Designing an antibody Fv against 7,8-dihydroneopterin aldolase

The target is 7,8-dihydroneopterin aldolase from Cyanophyceae: MDILHVKGIRGYGYTGYFDAEQSLGQWFEVDLTFWLDLSVAGKSDDLDDTLDYGQAATITQEIIKTSKFKMVERLADAIATAMLDLDPVDKVKVCLTKCQPPIPEFEGEIQLEIVRSRS

The starting Fv, numbered sequentially along each chain: VH: EVQLVQSGAEVKKPGASVKVSCKASGYNFKLHQISWVRQAPGQRLEWMGYIITIIDDTKYNEKFTGRVTITRDTSASTAYMELSSLRSEDTAVYYCARYGDTDNPLLPFILAYWGQGTLVTVSS VL: DIQMTQSPSSLSASVGDRVTITCRASQDIYNRLNWYQQKPGKAPKLLLYYASSLQSGVPSRFSGSGSGTDYTLTISSLQPEDFATYFCQQTFGNELTFGGGTKVEIK

The two are predicted to dock like this:
Amino acid sequence: MDILHVKGIRGYGYTGYFDAEQSLGQWFEVDLTFWLDLSVAGKSDDLDDTLDYGQAATITQEIIKTSKFKMVERLADAIATAMLDLDPVDKVKVCLTKCQPPIPEFEGEIQLEIVRSRS
Amino acid sequence: EVQLVQSGAEVKKPGASVKVSCKASGYNFKLHQISWVRQAPGQRLEWMGYIITIIDDTKYNEKFTGRVTITRDTSASTAYMELSSLRSEDTAVYYCARYGDTDNPLLPFILAYWGQGTLVTVSS
Amino acid sequence: DIQMTQSPSSLSASVGDRVTITCRASQDIYNRLNWYQQKPGKAPKLLLYYASSLQSGVPSRFSGSGSGTDYTLTISSLQPEDFATYFCQQTFGNELTFGGGTKVEIK
């Protein structure tokens, strides 16, 4: 299985447990890791034989921007579900970061990593 | 150009259900969310819910939870809203609307593109 | 839910008049407010978003202002095509709510 990364996808989103997070929003950052077979595109030199990673980034940004989930786990799962609908993706890892979590005196990040596969 | 074309007017009896369609064109249907909004005669607009088209996931206004179902058929580029257990106060024009494209990250939920509306009349 | 109160409910004006319409939210909505124009038998048309940002293709005579709970739509010089009903909409809460509308009529 070959691997393709799409890193640094930023979106301002409204997912969060607290009402203020869902109302005021915050920045999220997503890194995607795809497991797929790139051997066909590597031989054919045909754009139709590879992942449209521009579309992957656009879909991810739209889900972040327009979703109001309570849990970041649900947001990451929604992104993964959408990514698995893209050809020729077999498996995806979604790394979702809350860039400025609303935790008093905490200057770090909260990061969730999930892996999903076609069944 | 973005277009949303809705099904025609309907007349229903109390207790029945109605399903309104919204056929989209001029954009990639799967990539953009659809909201449903209604307007009773002389009344304000009421947001009913939306569908996250790509993952077939919905959020509903609590007023309508249990009676409204929003679905889509991506192969037909069509969204649907079904309202059950109809009452006379459900008489309204029902609109589908797509969210706008914006670079402003503080602007989810702007309804930039609207269908022409579907009048649903509920009478005994 | 966040309640939106619009005033006035209607007004009469002449071509060339300056028209001001207000919306009050039941709580701070942090400029998450849109304005729509609706003509009889037609779908609403987006005019302004984020309280003051003008939608593409909307004439510059439309402007928005306000913050906190109080927001204003202004039409600087009313044109014949501007006779319509205007609605505000908040997008801060989980339930998107609209104002009751302001009908602008020809005098």
């Amino acid at each position: 299985m070959d691997i393709l990364h799409v890193k640094g996808i930023r979106g301002y989103g409204y997912t969060g447990y607290f009402d203020a997070e869902q109302s005021l929003g915050q920045w999220f950052e997503v890194d995607l890791t795809f497991w797929l077979d790139l051997s066909v595109a590597g031989k054919s030199d045909d754009l139709d034989d590879t992942l449209d990673y521009g579309q992957a980034a656009t879909i991810t940004q739209e889900i972040i921007k327009t979703s109001k989930f309570k849990m970041v786990e649900r947001l990451a799962d929604a992104i993964a579900t959408a990514m698995l609908d893209l050809d020729p993706v077999d498996k995806v890892k979604v790394c979702l970061t809350k860039c400025q979590p609303p935790i008093p005196e905490f200057e770090g990040e909260i990061q969730l990593e999930i892996v999903r596969s076609r069944s | 150009e973005v277009q949303l074309v809705q099904s025609g007017a309907e007349v229903k009896k109390p207790g029945a259900s109605v399903k309104v369609s919204c056929k989209a064109s001029g954009y990639n249907f799967k990539l953009h969310q659809i909201s449903w909004v209604r307007q009773a005669p002389g009344q304000r607009l009421e947001w009913m819910g939306y569908i996250i088209t790509i993952i077939d996931d919905t959020k509903y206004n609590e007023k309508f939870t249990g009676r409204v179902t929003i679905t889509r058929d991506t192969s037909a580029s069509t969204a649907y809203m079904e309202l059950s257990s109809l009452r006379s106060e459900d008489t309204a024009v029902y609109y589908c609307a797509r969210y706008g494209d914006t670079d402003n990250p503080l602007l989810p939920f702007i309804l930039a593109y609207w269908g022409q509306g579907t009048l649903v009349t509920v009478s005994s | 839910d966040i309640q939106m109160t619009q005033s006035p409910s209607s007004l009469s004006a002449s071509v060339g008049d300056r028209v001001t319409i207000t919306c009050r939210a039941s709580q701070d909505i942090y400029n998450r407010l849109n304005w729509y124009q609706q003509k009889p038998g037609k779908a609403p048309k987006l005019l302004l978003y984020y309280a003051s940002s003008l939608q593409s293709g909307v004439p510059s005579r439309f402007s928005g202002s306000g913050s906190g709970t109080d927001y204003t739509l202004t039409i600087s010089s009313l044109q014949p095509e501007d006779f319509a009903t205007y609605f505000c909409q908040q997008t801060f809460g989980n339930e998107l709510t609209f104002g009751g509308g302001t009908k602008v009529e020809i005098k």

All structures and effects described here are computed predictions, not experimental measurements.

1. The first round combines heavy-chain I52T and P108V with light-chain R32K. Heavy-chain I52 rests against target F69 and P108 against target Y14, while light-chain R32 grazes target Y14, S23 and L24. Predicted binding is about unchanged, so the starting design remains the incumbent. Light-chain K32 hydrogen-bonds to target Y14 and the S23 backbone, and heavy-chain V108 meets target K65, but T52 loses target F69 and heavy-chain K30 loses its salt bridge to target D85. Gains and losses may cancel.

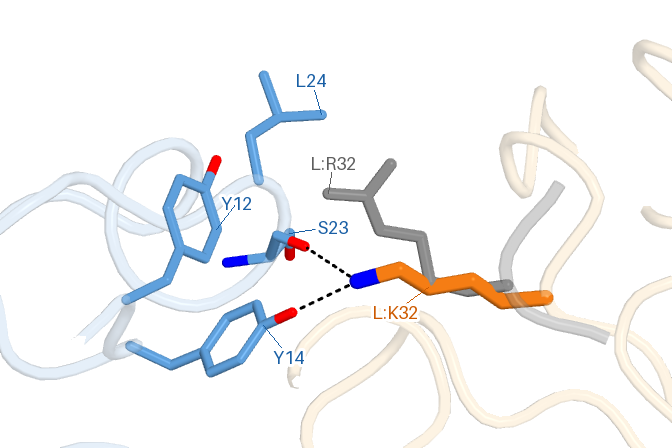
Light-chain R32K near target Y12, Y14, S23 and L24, with the old side chain gray, the new one orange and target residues blue. Throughout, dashed lines are the polar contacts of just the one model drawn; the discussion ignores those that don't recur across predictions.

2. Heavy-chain F109W enlarges a CDR-H3 ring that lies against target T66 and K68. The prediction comes out about level, and the incumbent stays. The model cannot place this variant reliably, so there are no contacts to interpret.

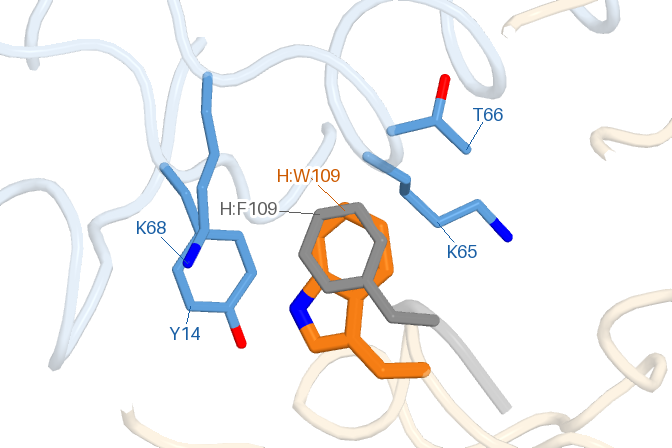
Heavy-chain F109W with target Y14, K65, T66 and K68.

3. Heavy-chain Q33N in CDR-H1 accompanies light-chain N94Y in CDR-L3. The original glutamine touches and hydrogen-bonds to target T66, and the original asparagine hydrogen-bonds to target Q22. The pair is predicted to improve binding and is carried forward. Heavy-chain N33 bonds to both the side chain and backbone of target T66. Light-chain Y94 lies against target Q22, K68, F69 and K70, bonding to the backbone of the last two. Either the shorter amide or the broad ring could supply the benefit.

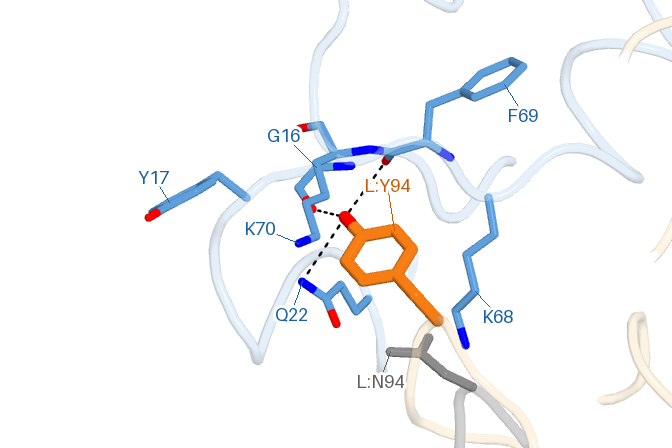
Light-chain N94Y with target G16, Y17, Q22, K68, F69 and K70.

4. Light-chain R32K now comes alone, replacing a CDR-L1 arginine that hydrogen-bonds to the backbone of target S23. The variant comes out ahead in the prediction and becomes the incumbent. The lysine rests against target S23, while heavy-chain T102 gains a hydrogen bond to target E62 and heavy-chain N33 and L106 lose backbone bonds. A slimmer cation may let the loops settle differently, though the local contacts do not explain the gain.

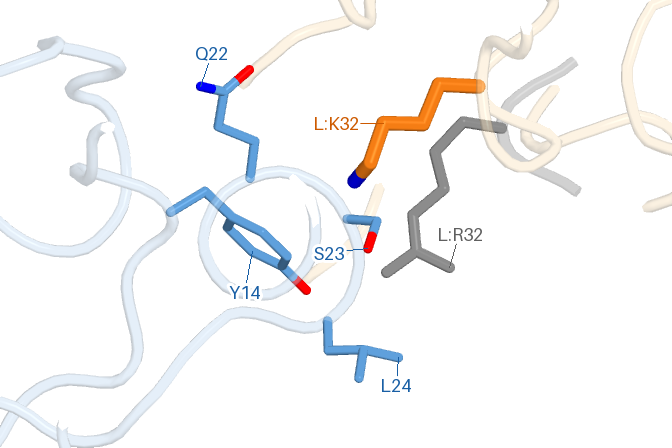
Light-chain R32K with target Y14, Q22, S23 and L24.

5. This round makes heavy-chain N28S, L106E and F109W. Neither N28 nor L106 has a persistent contact, whereas F109 touches target Y14, T66, S67 and K68. The result is a predicted loss, and the incumbent stays. The tryptophan keeps only target K68, the serine and glutamate find no partner, and heavy-chain T102 loses its bond to target E62. CDR-H3 may be seated less well, but no single mutation can be blamed.

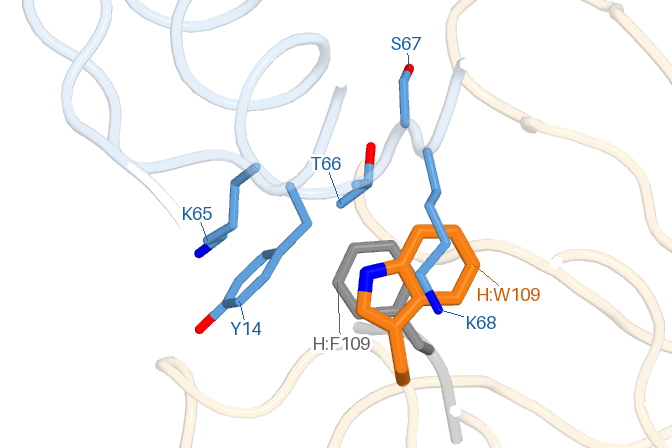
Heavy-chain F109W with target Y14, K65, T66, S67 and K68.

6. Heavy-chain I52T is tested alone, at the CDR-H2 position that leans on target F69. The variant is less likely to bind, by the model, and is dropped. As in round 1, threonine makes no lasting contact. Being smaller and more polar than isoleucine, it probably covers the target's aromatic ring poorly.

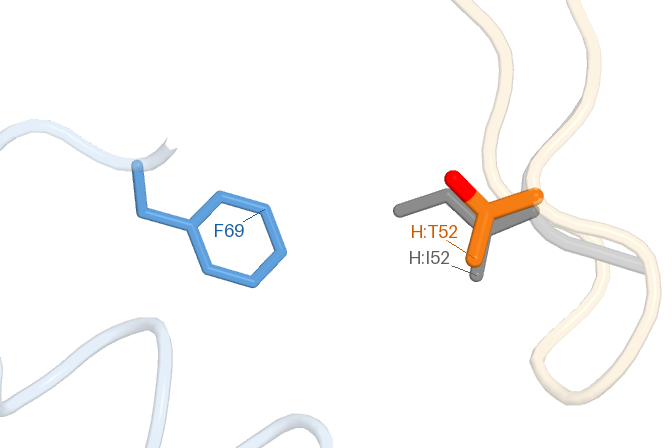
Heavy-chain I52T with target F69.

7. Heavy-chain I54L and D57W both alter CDR-H2. I54 sits against I59 and I63 on a target helix, and D57 forms a salt bridge with target R74. The variant is predicted to bind far worse and is discarded. No reliable pose emerges. Tryptophan cannot replace the charge pair, and leucine branches differently from isoleucine, so either change could be responsible.

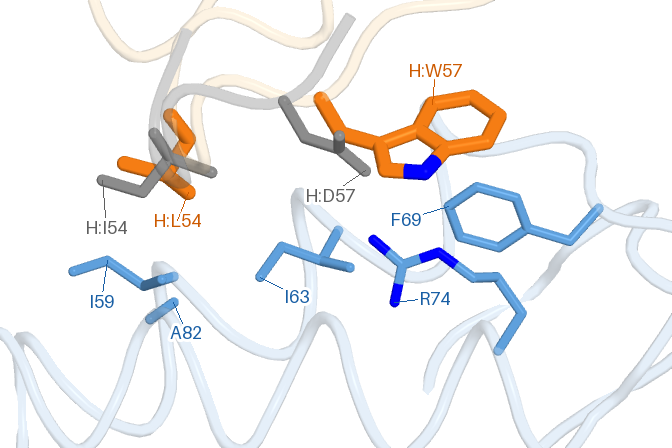
Heavy-chain I54L and D57W with target I59, I63, F69, R74 and A82.

8. Heavy-chain P108V and F109W join light-chain G93R. The proline touches target T66, the phenylalanine touches target Y14 and T66 through K68, and the glycine backbone hydrogen-bonds to target K68. A predicted gain follows, and all three are kept. The pose shifts, with heavy-chain V108 against target Y14 and K65, heavy-chain W109 against target Y14 and K68, and light-chain R93 in a salt bridge with target D19. The new charge pair plausibly helps, though it is not isolated. Since F109W alone was neutral, any benefit from it probably depends on its surroundings.

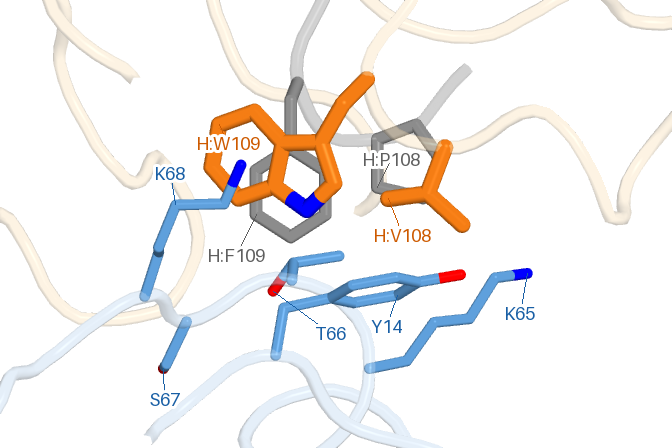
Heavy-chain F109W and P108V with target Y14, K65, T66, S67 and K68.

9. Heavy-chain L31F is paired with light-chain Q55E. The CDR-H1 leucine touches target E62, while the CDR-L2 glutamine has no stable contact. This design is predicted to bind better and takes over as incumbent. Heavy-chain F31 spans target T58 and E62, a helical turn apart, and heavy-chain D103 gains a salt bridge to target K65. Light-chain E55 finds no partner. Wider coverage of the helix is an appealing explanation, but an indirect effect of the added charge remains possible.

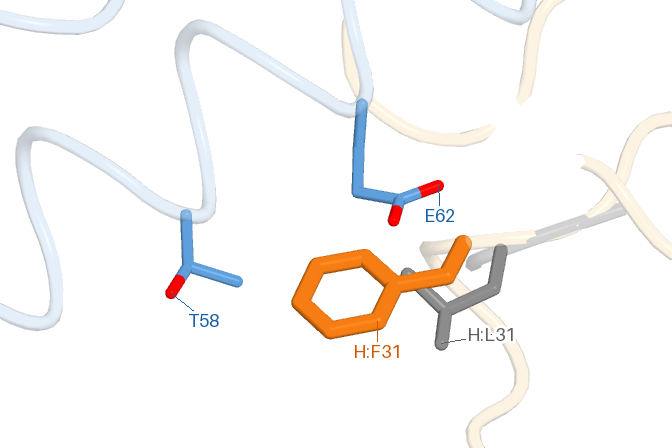
Heavy-chain L31F with target T58 and E62.

10. Heavy-chain I54A and I55F shrink one side chain and enlarge its neighbor. I54 contacts target I59 and I63, and I55 contacts target I63, F69 and A78. The predicted loss is large, and neither is kept. The Fv adopts a different pose, with the alanine at target Y12 and W27 and the phenylalanine at target Y12, Y14 and K65. The two isoleucines likely help anchor CDR-H2 on its original hydrophobic patch.

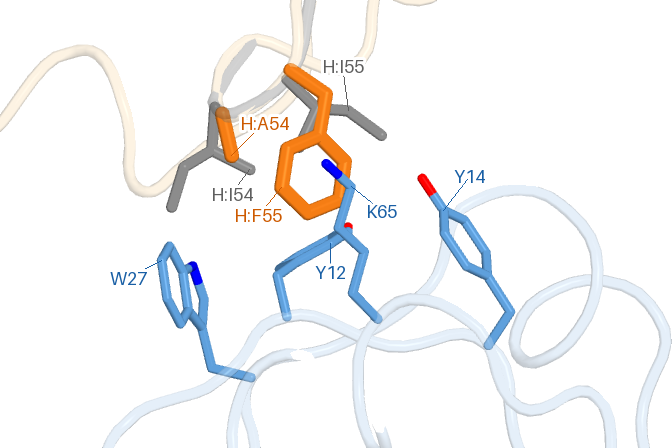
Heavy-chain I55F and I54A, with the binders superimposed, beside target Y12, Y14, W27 and K65.

11. Heavy-chain N33L replaces an amide that hydrogen-bonds to the backbone of target T66. It is predicted to impair binding severely, so asparagine stays. Leucine still touches target T66, but its side chain cannot form the bond, and CDR-H3 loses contacts with target Y12 and S67. The two residues are similar in size, which suggests that polarity is what matters here.

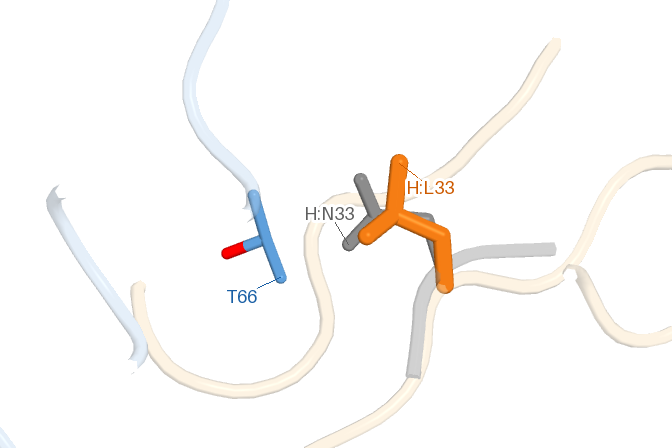
Heavy-chain N33L with target T66.

12. Heavy-chain Y50L and P105L put leucines into CDR-H2 and CDR-H3. Y50 only brushes target K68, and P105 rests on Y12 in a target strand. The variant falls far behind in the prediction and is set aside. Heavy-chain L105 keeps target Y12 and adds a backbone bond to target Y14, but L50 has no steady contact, and light-chain packing on target D19 and A20 is reduced. The tyrosine or the rigid proline may support the shape of the binding loops.

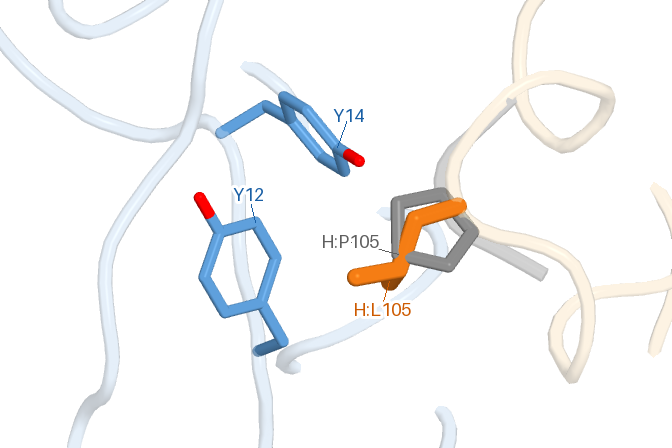
Heavy-chain P105L with target Y12 and Y14.

13. Heavy-chain I52T and W109F come with light-chain F92Y. The isoleucine touches target S67 and F69, and the tryptophan covers target Y14 and T66 through K68. Light-chain F92 lies on target D19, A20 and S23, with a backbone bond to the last. By the model, binding is much less likely, and the incumbent holds. Without a dependable pose the cause is unclear, although I52T was already unfavorable alone.

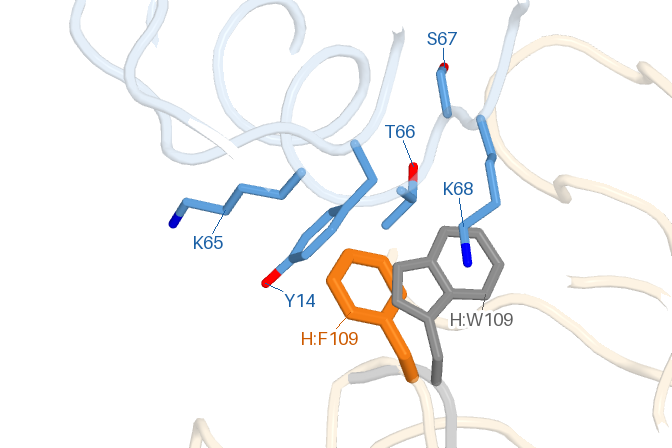
Heavy-chain W109F, overlaid on the incumbent's pose, with target Y14, K65, T66, S67 and K68.

14. Heavy-chain W109M accompanies light-chain R93K. The tryptophan spans target Y14 and T66 through K68, and the arginine pairs with target D19. This brings a large predicted loss, and both are dropped. Lysine preserves the salt bridge, but methionine retains only target Y14. The likelier cause is that a narrow, flexible side chain cannot cover the same surface as the indole ring.

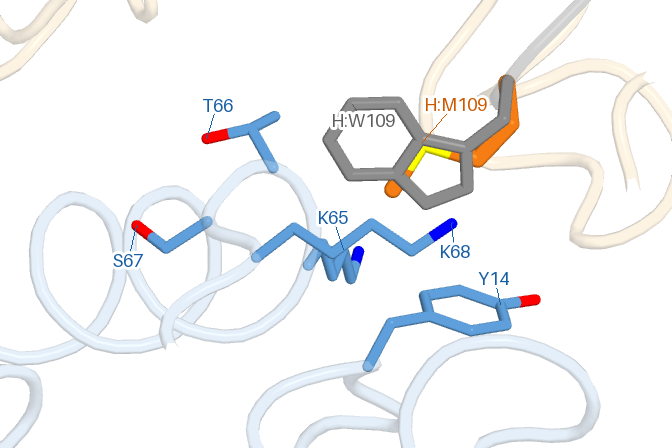
Heavy-chain W109M with target Y14, K65, T66, S67 and K68.

15. Heavy-chain I54G and W109L are combined with light-chain F92Y. The old residues respectively touch target I59 and I63, target Y14 and T66 through K68, and target D19, A20 and S23. Predicted binding is far worse, leaving the incumbent in place. The model settles on no trustworthy pose. Removing hydrophobic bulk from two heavy-chain loops is a plausible cause, and the tyrosine's part is unknown.

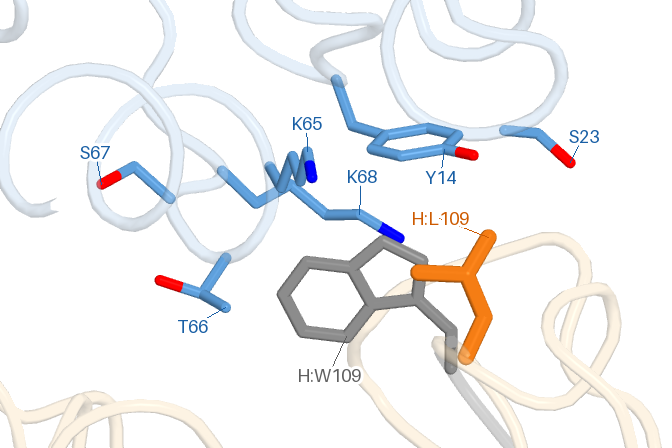
Heavy-chain W109L, overlaid on the incumbent's pose, with target Y14, S23, K65, T66, S67 and K68.

16. Heavy-chain K59N and light-chain T91I change residues that just skim target K68 and S23, respectively. The pair comes out behind in the prediction and is not retained. The asparagine still skims target K68, and the isoleucine has no lasting contact. Elsewhere, heavy-chain D103 approaches the like-charged target E62, and light-chain packing on target D19 and A20 diminishes, so the cost may be indirect.

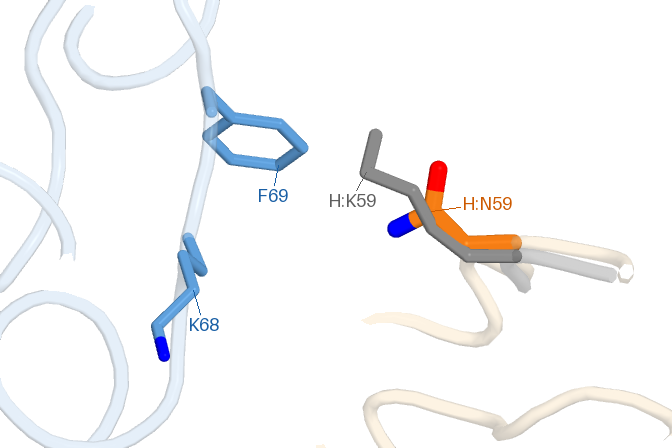
Heavy-chain K59N with target K68 and F69.

17. Heavy-chain I55L is made with light-chain R93K. The isoleucine contacts target I63, F69 and A78, and the arginine forms a salt bridge with target D19. The prediction is essentially unchanged, and the incumbent stays. Both replacements keep those contacts, suggesting that these positions tolerate a similar aliphatic group and another cation. This also points to W109M as the main liability in round 14.

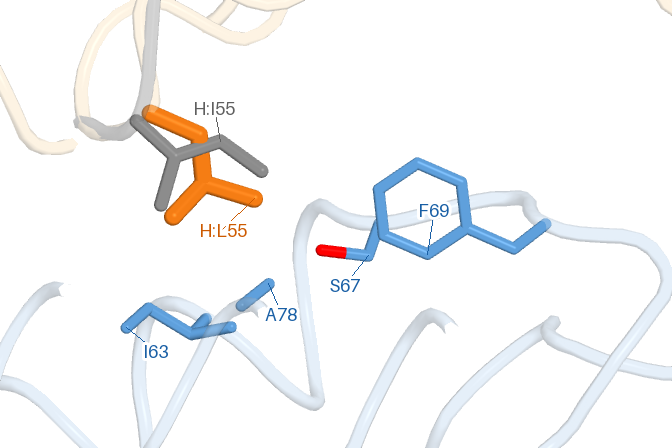
Heavy-chain I55L with target I63, S67, F69 and A78.

The best design is the incumbent from round 9, which is predicted to bind far better than the start and has a confidently modelled interface. It carries heavy-chain L31F, Q33N, P108V and F109W, and light-chain R32K, Q55E, G93R and N94Y.

Its sequence is: VH: EVQLVQSGAEVKKPGASVKVSCKASGYNFKFHNISWVRQAPGQRLEWMGYIITIIDDTKYNEKFTGRVTITRDTSASTAYMELSSLRSEDTAVYYCARYGDTDNPLLVWILAYWGQGTLVTVSS VL: DIQMTQSPSSLSASVGDRVTITCRASQDIYNKLNWYQQKPGKAPKLLLYYASSLESGVPSRFSGSGSGTDYTLTISSLQPEDFATYFCQQTFRYELTFGGGTKVEIK

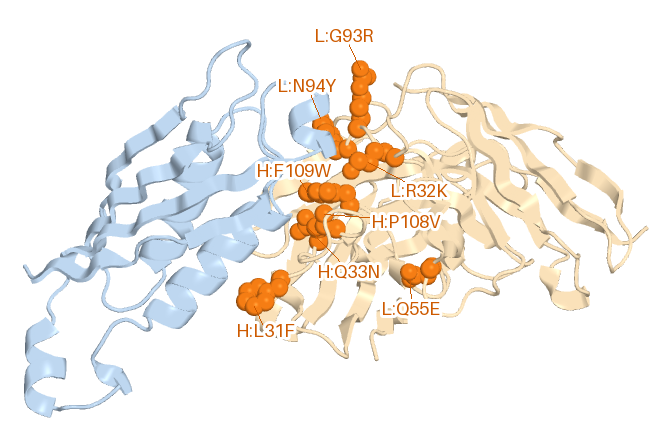
The whole final complex, with the target pale blue, the binder pale orange and side chains that differ from the start as orange spheres.

Against this target, the predictions favor hydrophobic coverage supported by well-placed polar groups. Heavy-chain 52, 54 and 55 suit branched aliphatic side chains over target I59, I63, F69 and A78. Aromatic rings suit heavy-chain 31 on target T58 and E62, heavy-chain 109 between target Y14 and K68, and light-chain 92 on target D19, A20 and S23. Heavy-chain P105 and V108 add compact contacts with target Y12 and Y14.

Among polar groups, the model favors a short amide at heavy-chain 33 for the target T66 backbone and lysine at light-chain 32 for the target S23 backbone. Acidic heavy-chain D57 and D103 meet target R74 and K65, heavy-chain T102 bonds to target E62, and either arginine or lysine at light-chain 93 pairs with target D19. Light-chain Y94 is retained, but its early contacts are not evident in the final interface.

The predictions argue most directly against leucine at heavy-chain 33 and threonine at heavy-chain 52. Combined mutations also suggest avoiding much smaller residues at heavy-chain 54, non-aromatic ones at 109 and loss of the acid at 57. Even lightly contacting positions, such as heavy-chain 50 and 59 and light-chain 91, deserve caution, since they may hold their neighbors in place.